# Engineering an antibody against a dysferlin C2 domain

The target was a C2 domain of human dysferlin, a protein involved in muscle membrane repair. The site centred on a short helix with acidic and nonpolar side chains, flanked by loops, strands and a second helix.

Target sequence: KRSAPTSRKLLSDKPQDFQIRVQVIEGRQLPGVNIKPVVKVTAAGQTKRTRIHKGNSPLFNETLFFNLFDSPGELFDEPIFITVVDSRSLRTDALLGEFRMDVGTIYREPRHAYLRKWL

Starting antibody Fv: VH: QVQLVQSGAEVKKPGASVKVSCKASGYTFTDSKINWMRQAPGQGLEWMGWIYVDVEFTTYADKFQGRVTFTLDTSISTAYMELSRLRSDDTAVYYCARRLTKGPIRRALDIWGQGTLVTVSS VL: DVVMTQSPLSLPVTLGQPASISCRSSQSLVDRKGKNRLHWYLQKPGQSPQLLIYEASNRASGVPDRFSGSGSGTDFTLKISRVEAEDVGVYYCMQNLGGLSTFGQGTKLEIK

Structure prediction before any mutation:
Amino acid sequence: KRSAPTSRKLLSDKPQDFQIRVQVIEGRQLPGVNIKPVVKVTAAGQTKRTRIHKGNSPLFNETLFFNLFDSPGELFDEPIFITVVDSRSLRTDALLGEFRMDVGTIYREPRHAYLRKWL
Amino acid sequence: QVQLVQSGAEVKKPGASVKVSCKASGYTFTDSKINWMRQAPGQGLEWMGWIYVDVEFTTYADKFQGRVTFTLDTSISTAYMELSRLRSDDTAVYYCARRLTKGPIRRALDIWGQGTLVTVSS
Amino acid sequence: DVVMTQSPLSLPVTLGQPASISCRSSQSLVDRKGKNRLHWYLQKPGQSPQLLIYEASNRASGVPDRFSGSGSGTDFTLKISRVEAEDVGVYYCMQNLGGLSTFGQGTKLEIK
């Protein structure tokens, strides 16, 4: 799973449009039996999810986009929550894993991207 | 025990520069944005800008753009403000204050330094 | 630029009586998460400013409950239910919506 905020040439701290992009590639050795894993990503006050898959090593290969309008100073504080759940048709989804990072952490990386990381 | 301690008072001539330090203790320095304010004698508070410590991102108020520079030395948990081409109307007490990046109080300036008097006179 | 206007600029008050300070902004201070980005500070004589109220209505740690903040959007009020001698000083409102911050002019509270 990865995320990459949109970069700018001359970044002022005035409010402007940004996009957070999270590519969910695959899961491996997720716990459980007969699970239907789904990845949920919460960023910019929005929660988006992948399609439902099957098995303990699903291939998602989906990209989730989050748009927001804010100043860079507020953007850097923005949390990105990534959770993997077992999507159950009759009950609340069961948590399989979770991860959190802030946009500022990504900004410090080259090209403002946190590429091809296992979480 | 959380505190910001600033460098001592300075007297400068017009045209010179001044660099004020702000040393943080009692908390994780990279969890903050350091704001700089000034207060001319008998006047109100004026915001000069801030620096996001972990990201090293700076914002300057338009009035000070081109004359002020914020820098950091994270190895000693210290922020610096340098104001150049000083004029007599830059005489003021200069304050640093922190804004946390997380926690319930994070949107406000919760801890302030003691202030640094900078006097600019010929 | 966001302009912050305080009133009154001078506030003489009798000990034990209530006090009220107004702060008005030239534009709404509600951020995209619904928070009012308006904070109140007290600068006692000879001291650095100290935080009283954050996000319009929340008291900072150690601030007596006789201090309260209210308001939303563009109009905000700081109230002191019973003024004490230690409340003397200059009160500032501050906005920090977006990337820039602005203080009000200050309200000097004095005991008469």
């Amino acid at each position: 799973k990865r995320s990459a905020p949109t970069s700018r040439k001359l970044l002022s701290d005035k409010p402007q449009d940004f996009q957070i992009r999270v590519q969910v590639i695959e899961g491996r050795q997720l716990p459980g039996v007969n699970i239907k894993p789904v990845v949920k990503v919460t960023a910019a006050g929005q929660t988006k999810r992948t399609r439902i898959h099957k098995g303990n090593s699903p291939l998602f290969n989906e990209t989730l986009f989050f748009n927001l309008f804010d100043s860079p100073g507020e953007l850097f504080d923005e949390p990105i929550f990534i959770t993997v759940v077992d999507s159950r048709s009759l009950r609340t989804d069961a948590l399989l894993g979770e991860f959190r990072m802030d946009v500022g952490t990504i900004y410090r990386e080259p090209r403002h991207a946190y590429l091809r990381k296992w979480l | 025990q959380v505190q910001l301690v600033q460098s001592g008072a300075e007297v400068k001539k017009p045209g010179a520069s001044v660099k004020v330090s702000c040393k943080a203790s009692g908390y994780t320095f990279t969890d903050s944005k350091i704001n700089w304010m000034r207060q001319a004698p008998g006047q109100g508070l004026e915001w000069m800008g801030w620096i996001y410590v972990d990201v090293e991102f700076t914002t300057y108020a338009d009035k000070f753009q081109g004359r002020v520079t914020f820098t950091l030395d994270t190895s000693i948990s210290t922020a610096y403000m340098e104001l150049s081409r000083l004029r007599s109307d830059d005489t003021a007490v200069y304050y640093c204050a922190r804004r946390l990046t997380k926690g319930p109080i994070r949107r406000a300036l919760d801890i302030w330094g003691q202030g640094t008097l900078v006097t600019v006179s010929s | 630029d966001v302009v912050m206007t305080q009133s009154p600029l001078s506030l003489p008050v009798t000990l034990g009586q209530p006090a009220s300070i107004s702060c008005r902004s030239s534009q709404s201070l509600v951020d995209r998460k619904g928070k009012n980005r308006l904070h109140w500070y007290l600068q006692k004589p000879g001291q650095s400013p100290q935080l009283l109220i954050y996000e319009a209505s929340n008291r900072a740690s150690g601030v007596p409950d006789r201090f309260s903040g209210s308001g939303s959007g563009t109009d905000f009020t700081l109230k002191i239910s019973r003024v004490e001698a230690e409340d003397v000083g200059v009160y500032y409102c501050m906005q920090n919506l977006g990337g820039l911050s602005t203080f009000g002019q200050g309200t000097k509270l004095e005991i008469k």

All structures and changes in binding were computed predictions, not laboratory measurements. Residues were numbered sequentially along each chain, without an antibody numbering scheme. Each design was made from, and compared with, the best so far, called the template.

## 1. Heavy-chain positions 55 and 57

The first design changed heavy-chain valine 55 to histidine and phenylalanine 57 to tyrosine. Val55 had rested against target Phe76, Gly104 and Tyr107, and Phe57 against target Leu11, Asp13, Pro72 and Phe76. The takeaway for this pair was that predicted binding deteriorated.

Both replacements formed hydrogen bonds, but contacts with target Tyr107 and Leu11 disappeared, as did a salt bridge to target Arg108. Polar groups may have suited this largely nonpolar patch poorly.

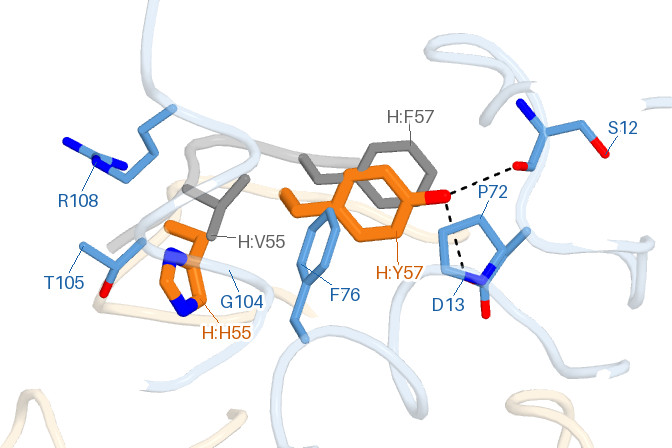
Heavy-chain valine 55 to histidine and phenylalanine 57 to tyrosine near target Asp13, Phe76 and Arg108, with old side chains gray, new ones orange and target residues blue. The close-ups each come from a single predicted structure, whose polar contacts are dashed; the text counts only contacts that most of the models share.

## 2. Heavy-chain positions 55 and 101

Heavy-chain valine 55, on that same patch, was changed to tryptophan, and threonine 101, which grazed target Asp77, to histidine. In this variant, predicted recognition of the target was poorer than in the template.

The complex could not be modelled reliably, so no contacts explained the result, although tryptophan may have been too bulky.

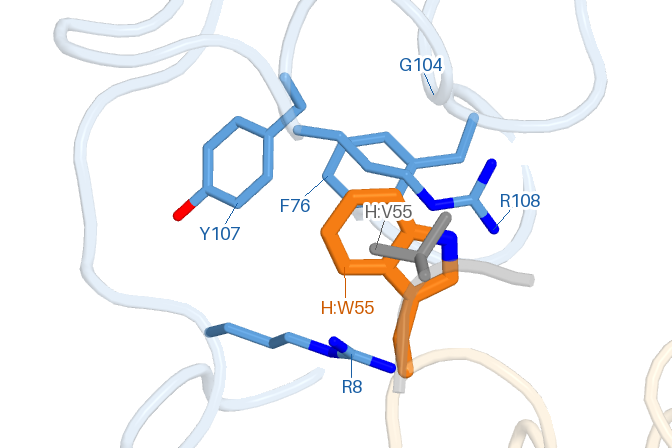
Heavy-chain valine 55 to tryptophan near target Phe76, Gly104 and Tyr107.

## 3. Position 33 of both chains

Heavy-chain lysine 33 was changed to asparagine and light-chain lysine 33 to isoleucine. They had formed salt bridges with target Asp77 and Glu78, respectively, and the first had also hydrogen-bonded to the backbone of target Gly73. With these changes, the antibody's predicted hold loosened greatly.

No dependable binding geometry emerged. Removing two positive charges opposite an acidic surface was a plausible cause, but their contributions could not be separated.

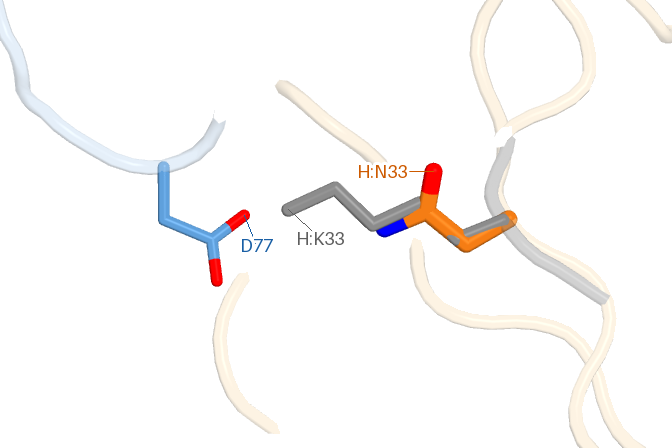
Heavy-chain lysine 33 to asparagine near target Asp77, with the old binder superimposed on the new pose.

## 4. Heavy-chain position 57, light-chain positions 32 and 98

This design combined heavy-chain phenylalanine 57 to tyrosine with light-chain arginine 32 to histidine and glycine 98 to leucine. Phe57 had covered the nonpolar patch, Arg32 had paired with target Asp70 and Glu78, and Gly98 had skimmed target Pro15, Ser71 and Glu74. The effect on predicted binding was neutral.

Tyr57 hydrogen-bonded to target Asp13, and His32 replaced both salt bridges with one hydrogen bond. Leu98 settled against target Pro15, Phe69 and Asp70. Gains and losses may have cancelled.

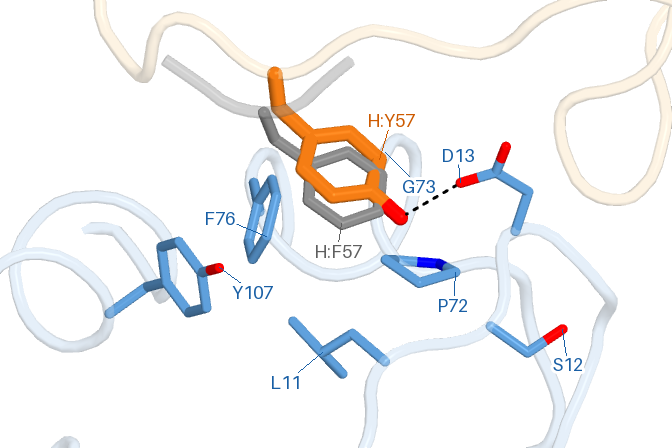
Heavy-chain phenylalanine 57 to tyrosine near target Asp13, Pro72 and Phe76.

## 5. Light-chain position 98

Light-chain glycine 98, with its marginal contacts, was changed to asparagine. Following this change, the complex was predicted to be more stable, and the design became the template.

Asn98 lay against target Pro15, hydrogen-bonded to target Asp70 and used its backbone to bond with target Ser71. A small polar side chain apparently put unused space to work. The backbone of heavy-chain Tyr60 also gained bonds to target Asp13 and Lys14.

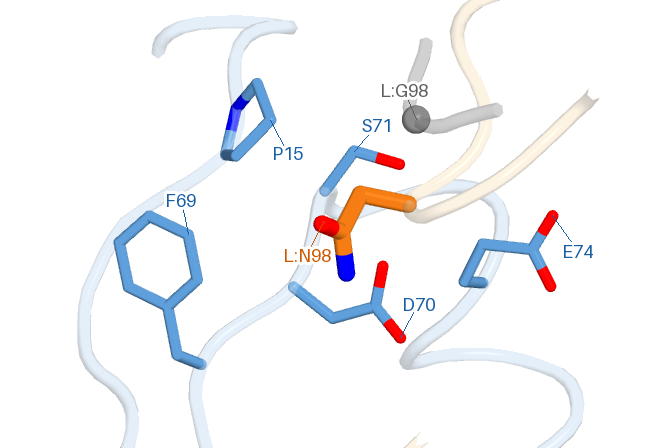
Light-chain glycine 98 to asparagine near target Pro15, Asp70 and Ser71.

## 6. Heavy-chain position 52

Heavy-chain tyrosine 52, which touched target Gly73 and Phe76 and hydrogen-bonded to target Asp77, was changed to histidine. Introduced into this antibody, the change was neutral for predicted binding and was not kept.

His52 preserved the Phe76 contact and the Asp77 bond, which suggested that the smaller ring sufficed.

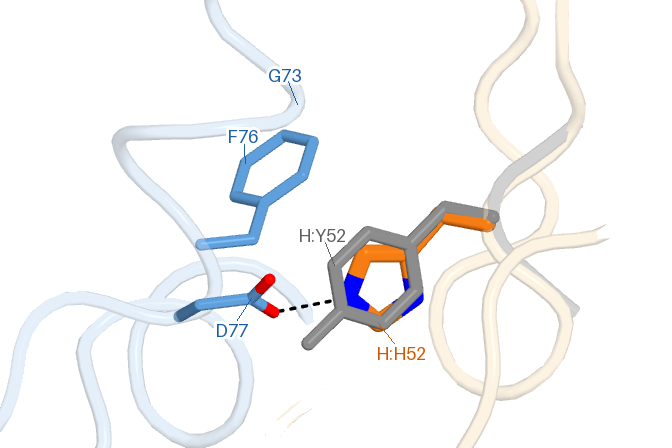
Heavy-chain tyrosine 52 to histidine near target Gly73, Phe76 and Asp77.

## 7. Light-chain positions 33 and 100

Light-chain lysine 33, paired with target Glu78, was changed to histidine, and leucine 100, against target Pro15, to arginine. The upshot was that predicted binding improved, and both changes entered the template.

His33 held Glu78 through a hydrogen bond, while Arg100 kept the Pro15 contact but approached the like charge of target Lys14. These contacts did not readily explain the gain. New ones from light-chain Arg32 to target Ala44, and from Asn98 to the backbone of target Phe69, may have contributed.

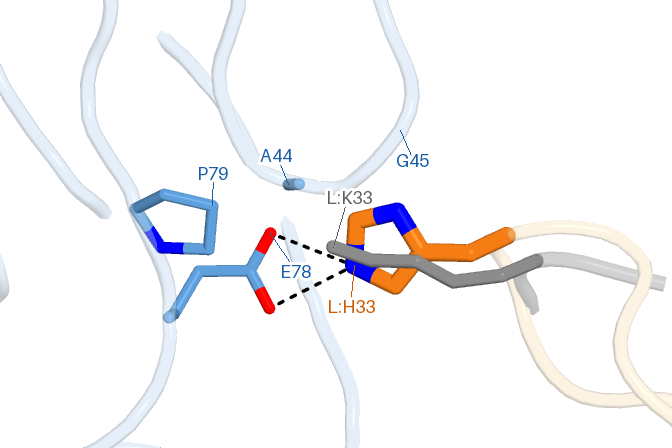
Light-chain lysine 33 to histidine near target Ala44, Gly45 and Glu78.

## 8. Heavy-chain position 54, light-chain positions 32 and 37

Heavy-chain aspartate 54 was changed to glutamine, light-chain arginine 32 to tryptophan and light-chain arginine 37 to histidine. Their salt bridges had reached target Arg108, Asp70 plus Glu78, and Glu74, respectively. In this variant, modelled recognition was poorer than in the template.

Gln54 still touched Arg108 and Trp32 made broad contact, but His37 scarcely reached Glu74. The added packing probably could not repay the lost charge pairs.

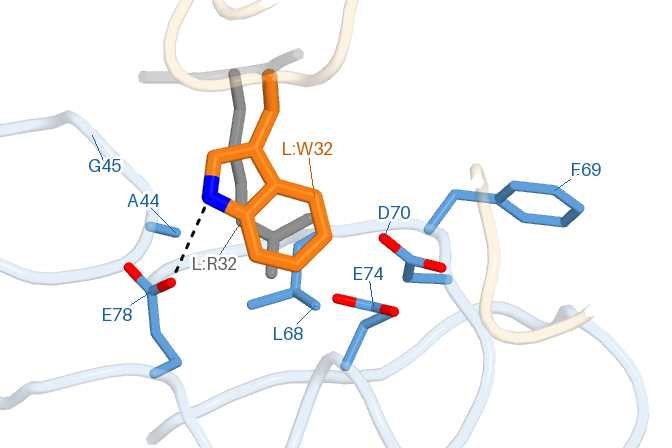
Light-chain arginine 32 to tryptophan near target Leu68, Asp70 and Glu78.

## 9. Heavy-chain position 54

Heavy-chain aspartate 54, the partner of target Arg108, was changed to phenylalanine. The computed effect on binding was neutral, and the template stood.

Phe54 leaned on Arg108 and bonded to it through its own backbone, apparently compensating for the salt bridge.

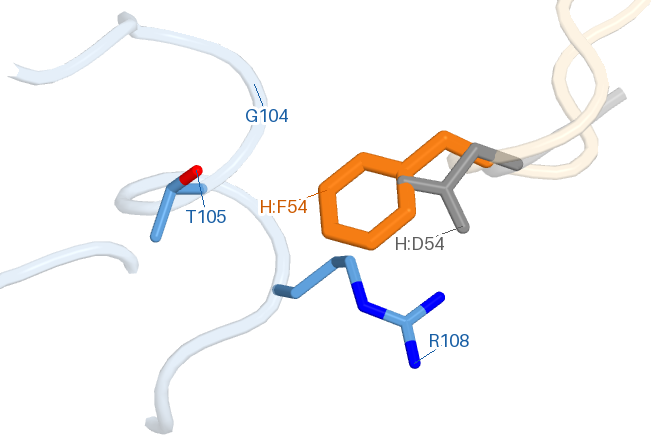
Heavy-chain aspartate 54 to phenylalanine near target Gly104, Thr105 and Arg108.

## 10. Heavy-chain positions 54 and 102

Heavy-chain aspartate 54 to phenylalanine was repeated alongside heavy-chain lysine 102 to arginine. The lysine had made no lasting target contact. Following these changes, the complex was predicted to be about equally stable, and neither was kept.

Phe54 spread across target Gly104, Thr105 and Arg108. Arg102 formed a salt bridge with target Asp102 but lay near target Arg100, so repulsion may have offset attraction.

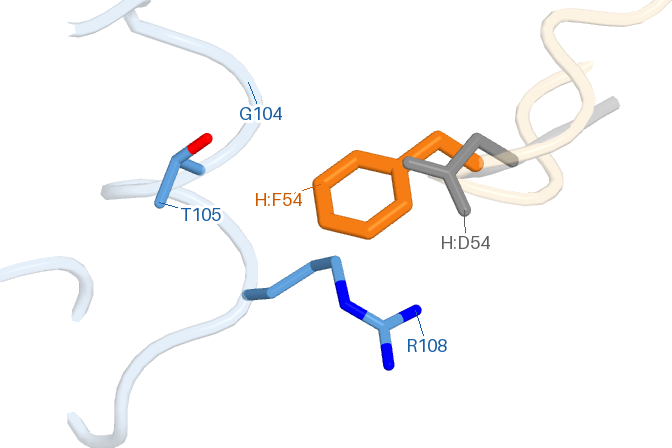
Heavy-chain aspartate 54 to phenylalanine beside target Gly104, Thr105 and Arg108.

## 11. Heavy-chain positions 52, 54 and 102

Three heavy-chain changes were combined: tyrosine 52 to histidine, aspartate 54 to phenylalanine and lysine 102 to arginine. Tyr52 had bonded to target Asp77 and Asp54 to target Arg108, while Lys102 had no steady partner. Introduced together, they were a slight improvement for predicted binding, and all entered the template.

The new residues largely repeated their earlier contacts, and heavy-chain Lys33 and Thr101 packed against target Asp77. Small benefits, undetectable in designs 6 and 10, may have added up.

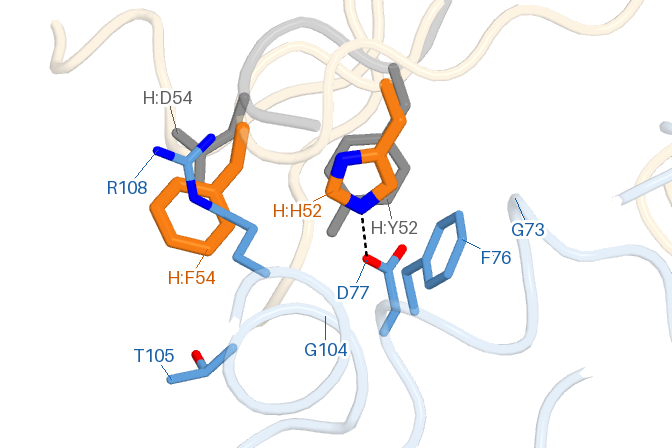
Heavy-chain tyrosine 52 to histidine and aspartate 54 to phenylalanine near target Phe76, Asp77 and Arg108.

## 12. Heavy-chain position 57

Heavy-chain phenylalanine 57, which spanned target Leu11, Asp13, Pro72 and Phe76, was changed to valine. With this change, the predicted hold on the target loosened.

Val57 reached only Phe76. Since both side chains were nonpolar, the ring's size and shape probably mattered.

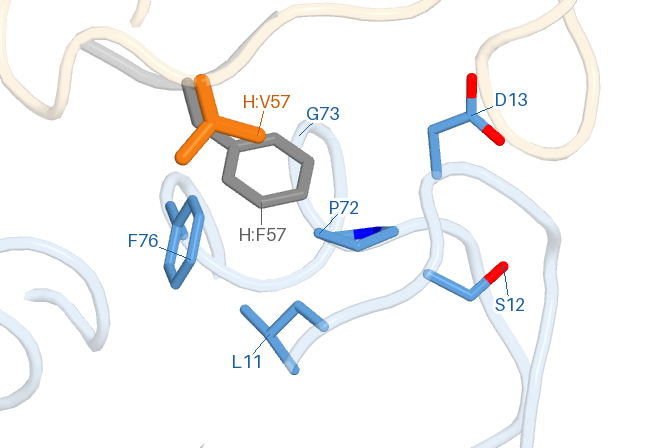
Heavy-chain phenylalanine 57 to valine near target Leu11, Pro72 and Phe76.

## 13. Light-chain positions 32 and 98

Light-chain arginine 32, paired with target Asp70 and Glu78, was changed to tyrosine, and asparagine 98, bonded to target Asp70 and Ser71, to alanine. The effect on predicted binding was neutral, and the template remained.

Tyr32 retained the packing and hydrogen-bonded to Glu78, while Ala98 kept target Pro15 and Ser71 as partners. A new salt bridge between light-chain Arg100 and target Asp13 may have helped balance the losses.

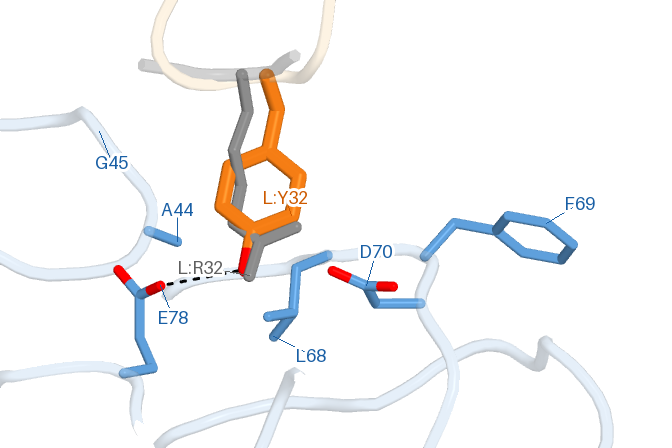
Light-chain arginine 32 to tyrosine near target Leu68, Asp70 and Glu78.

## 14. Heavy-chain positions 52, 54 and 55

In the heavy chain, histidine 52 was changed to threonine, phenylalanine 54 to leucine and valine 55 to isoleucine. Together they had covered target Phe76, Asp77, Gly104, Tyr107 and Arg108. Introduced into the template, these changes were a setback for predicted binding.

Thr52 lost the Asp77 bond, Leu54 lost the backbone bond to Arg108, and neither Leu54 nor Ile55 touched Gly104. The loop probably fitted less closely, though no single change could be blamed.

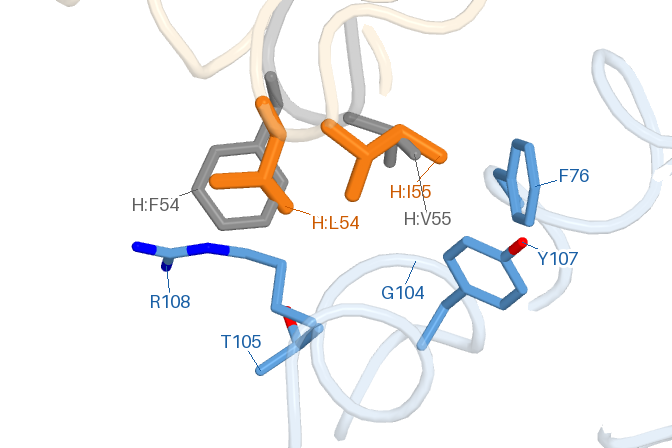
Heavy-chain valine 55 to isoleucine and phenylalanine 54 to leucine near target Phe76, Gly104 and Arg108.

## 15. Light-chain positions 33 and 98

Light-chain histidine 33, bonded to target Glu78, was changed to tyrosine, and asparagine 98, touching target Pro15, Asp70 and Ser71, to glycine. The takeaway was that predicted binding deteriorated slightly.

Tyr33 added contacts with target Ala44 and Gly45, but Gly98 kept only the backbone bond to Ser71. In line with design 5, losing the asparagine side chain may have outweighed those additions.

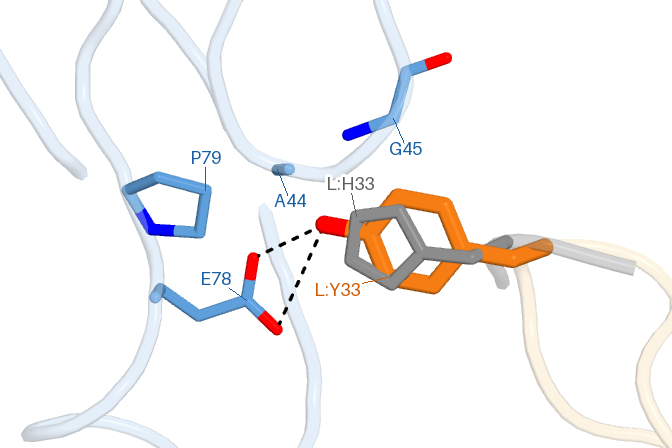
Light-chain histidine 33 to tyrosine near target Ala44, Gly45 and Glu78.

## What the target favored

Design 11 was the best overall. It carried heavy-chain His52, Phe54 and Arg102 with light-chain His33, Asn98 and Arg100. It was predicted to bind far better than the starting antibody, although confidence in its interface was moderate.

Final antibody Fv: VH: QVQLVQSGAEVKKPGASVKVSCKASGYTFTDSKINWMRQAPGQGLEWMGWIHVFVEFTTYADKFQGRVTFTLDTSISTAYMELSRLRSDDTAVYYCARRLTRGPIRRALDIWGQGTLVTVSS VL: DVVMTQSPLSLPVTLGQPASISCRSSQSLVDRHGKNRLHWYLQKPGQSPQLLIYEASNRASGVPDRFSGSGSGTDFTLKISRVEAEDVGVYYCMQNLNGRSTFGQGTKLEIK

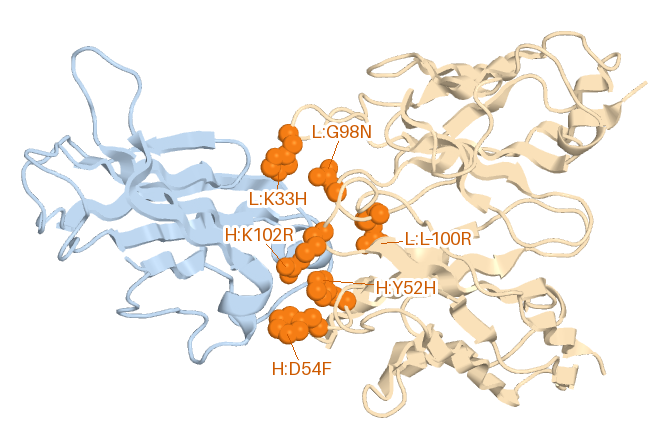
The final complex, with the target pale blue, the antibody pale orange and side chains differing from the start as orange spheres.

The predictions favored positive charges and hydrogen-bond donors opposite target Asp70, Glu74, Asp77 and Glu78, supplied by heavy-chain Lys33, His52 and Arg99 and light-chain Arg32, His33 and Arg37. Around target Phe76, they favored a large nonpolar ring at heavy-chain position 57 and compact valine at 55, although the valine was never replaced alone. Heavy-chain position 54 accepted either aspartate or phenylalanine against target Arg108. The clearest single gain came from asparagine at light-chain position 98.

The predictions argued against shrinking heavy-chain Phe57, leaving light-chain position 98 without a side chain, or removing several salt-bridging residues at once.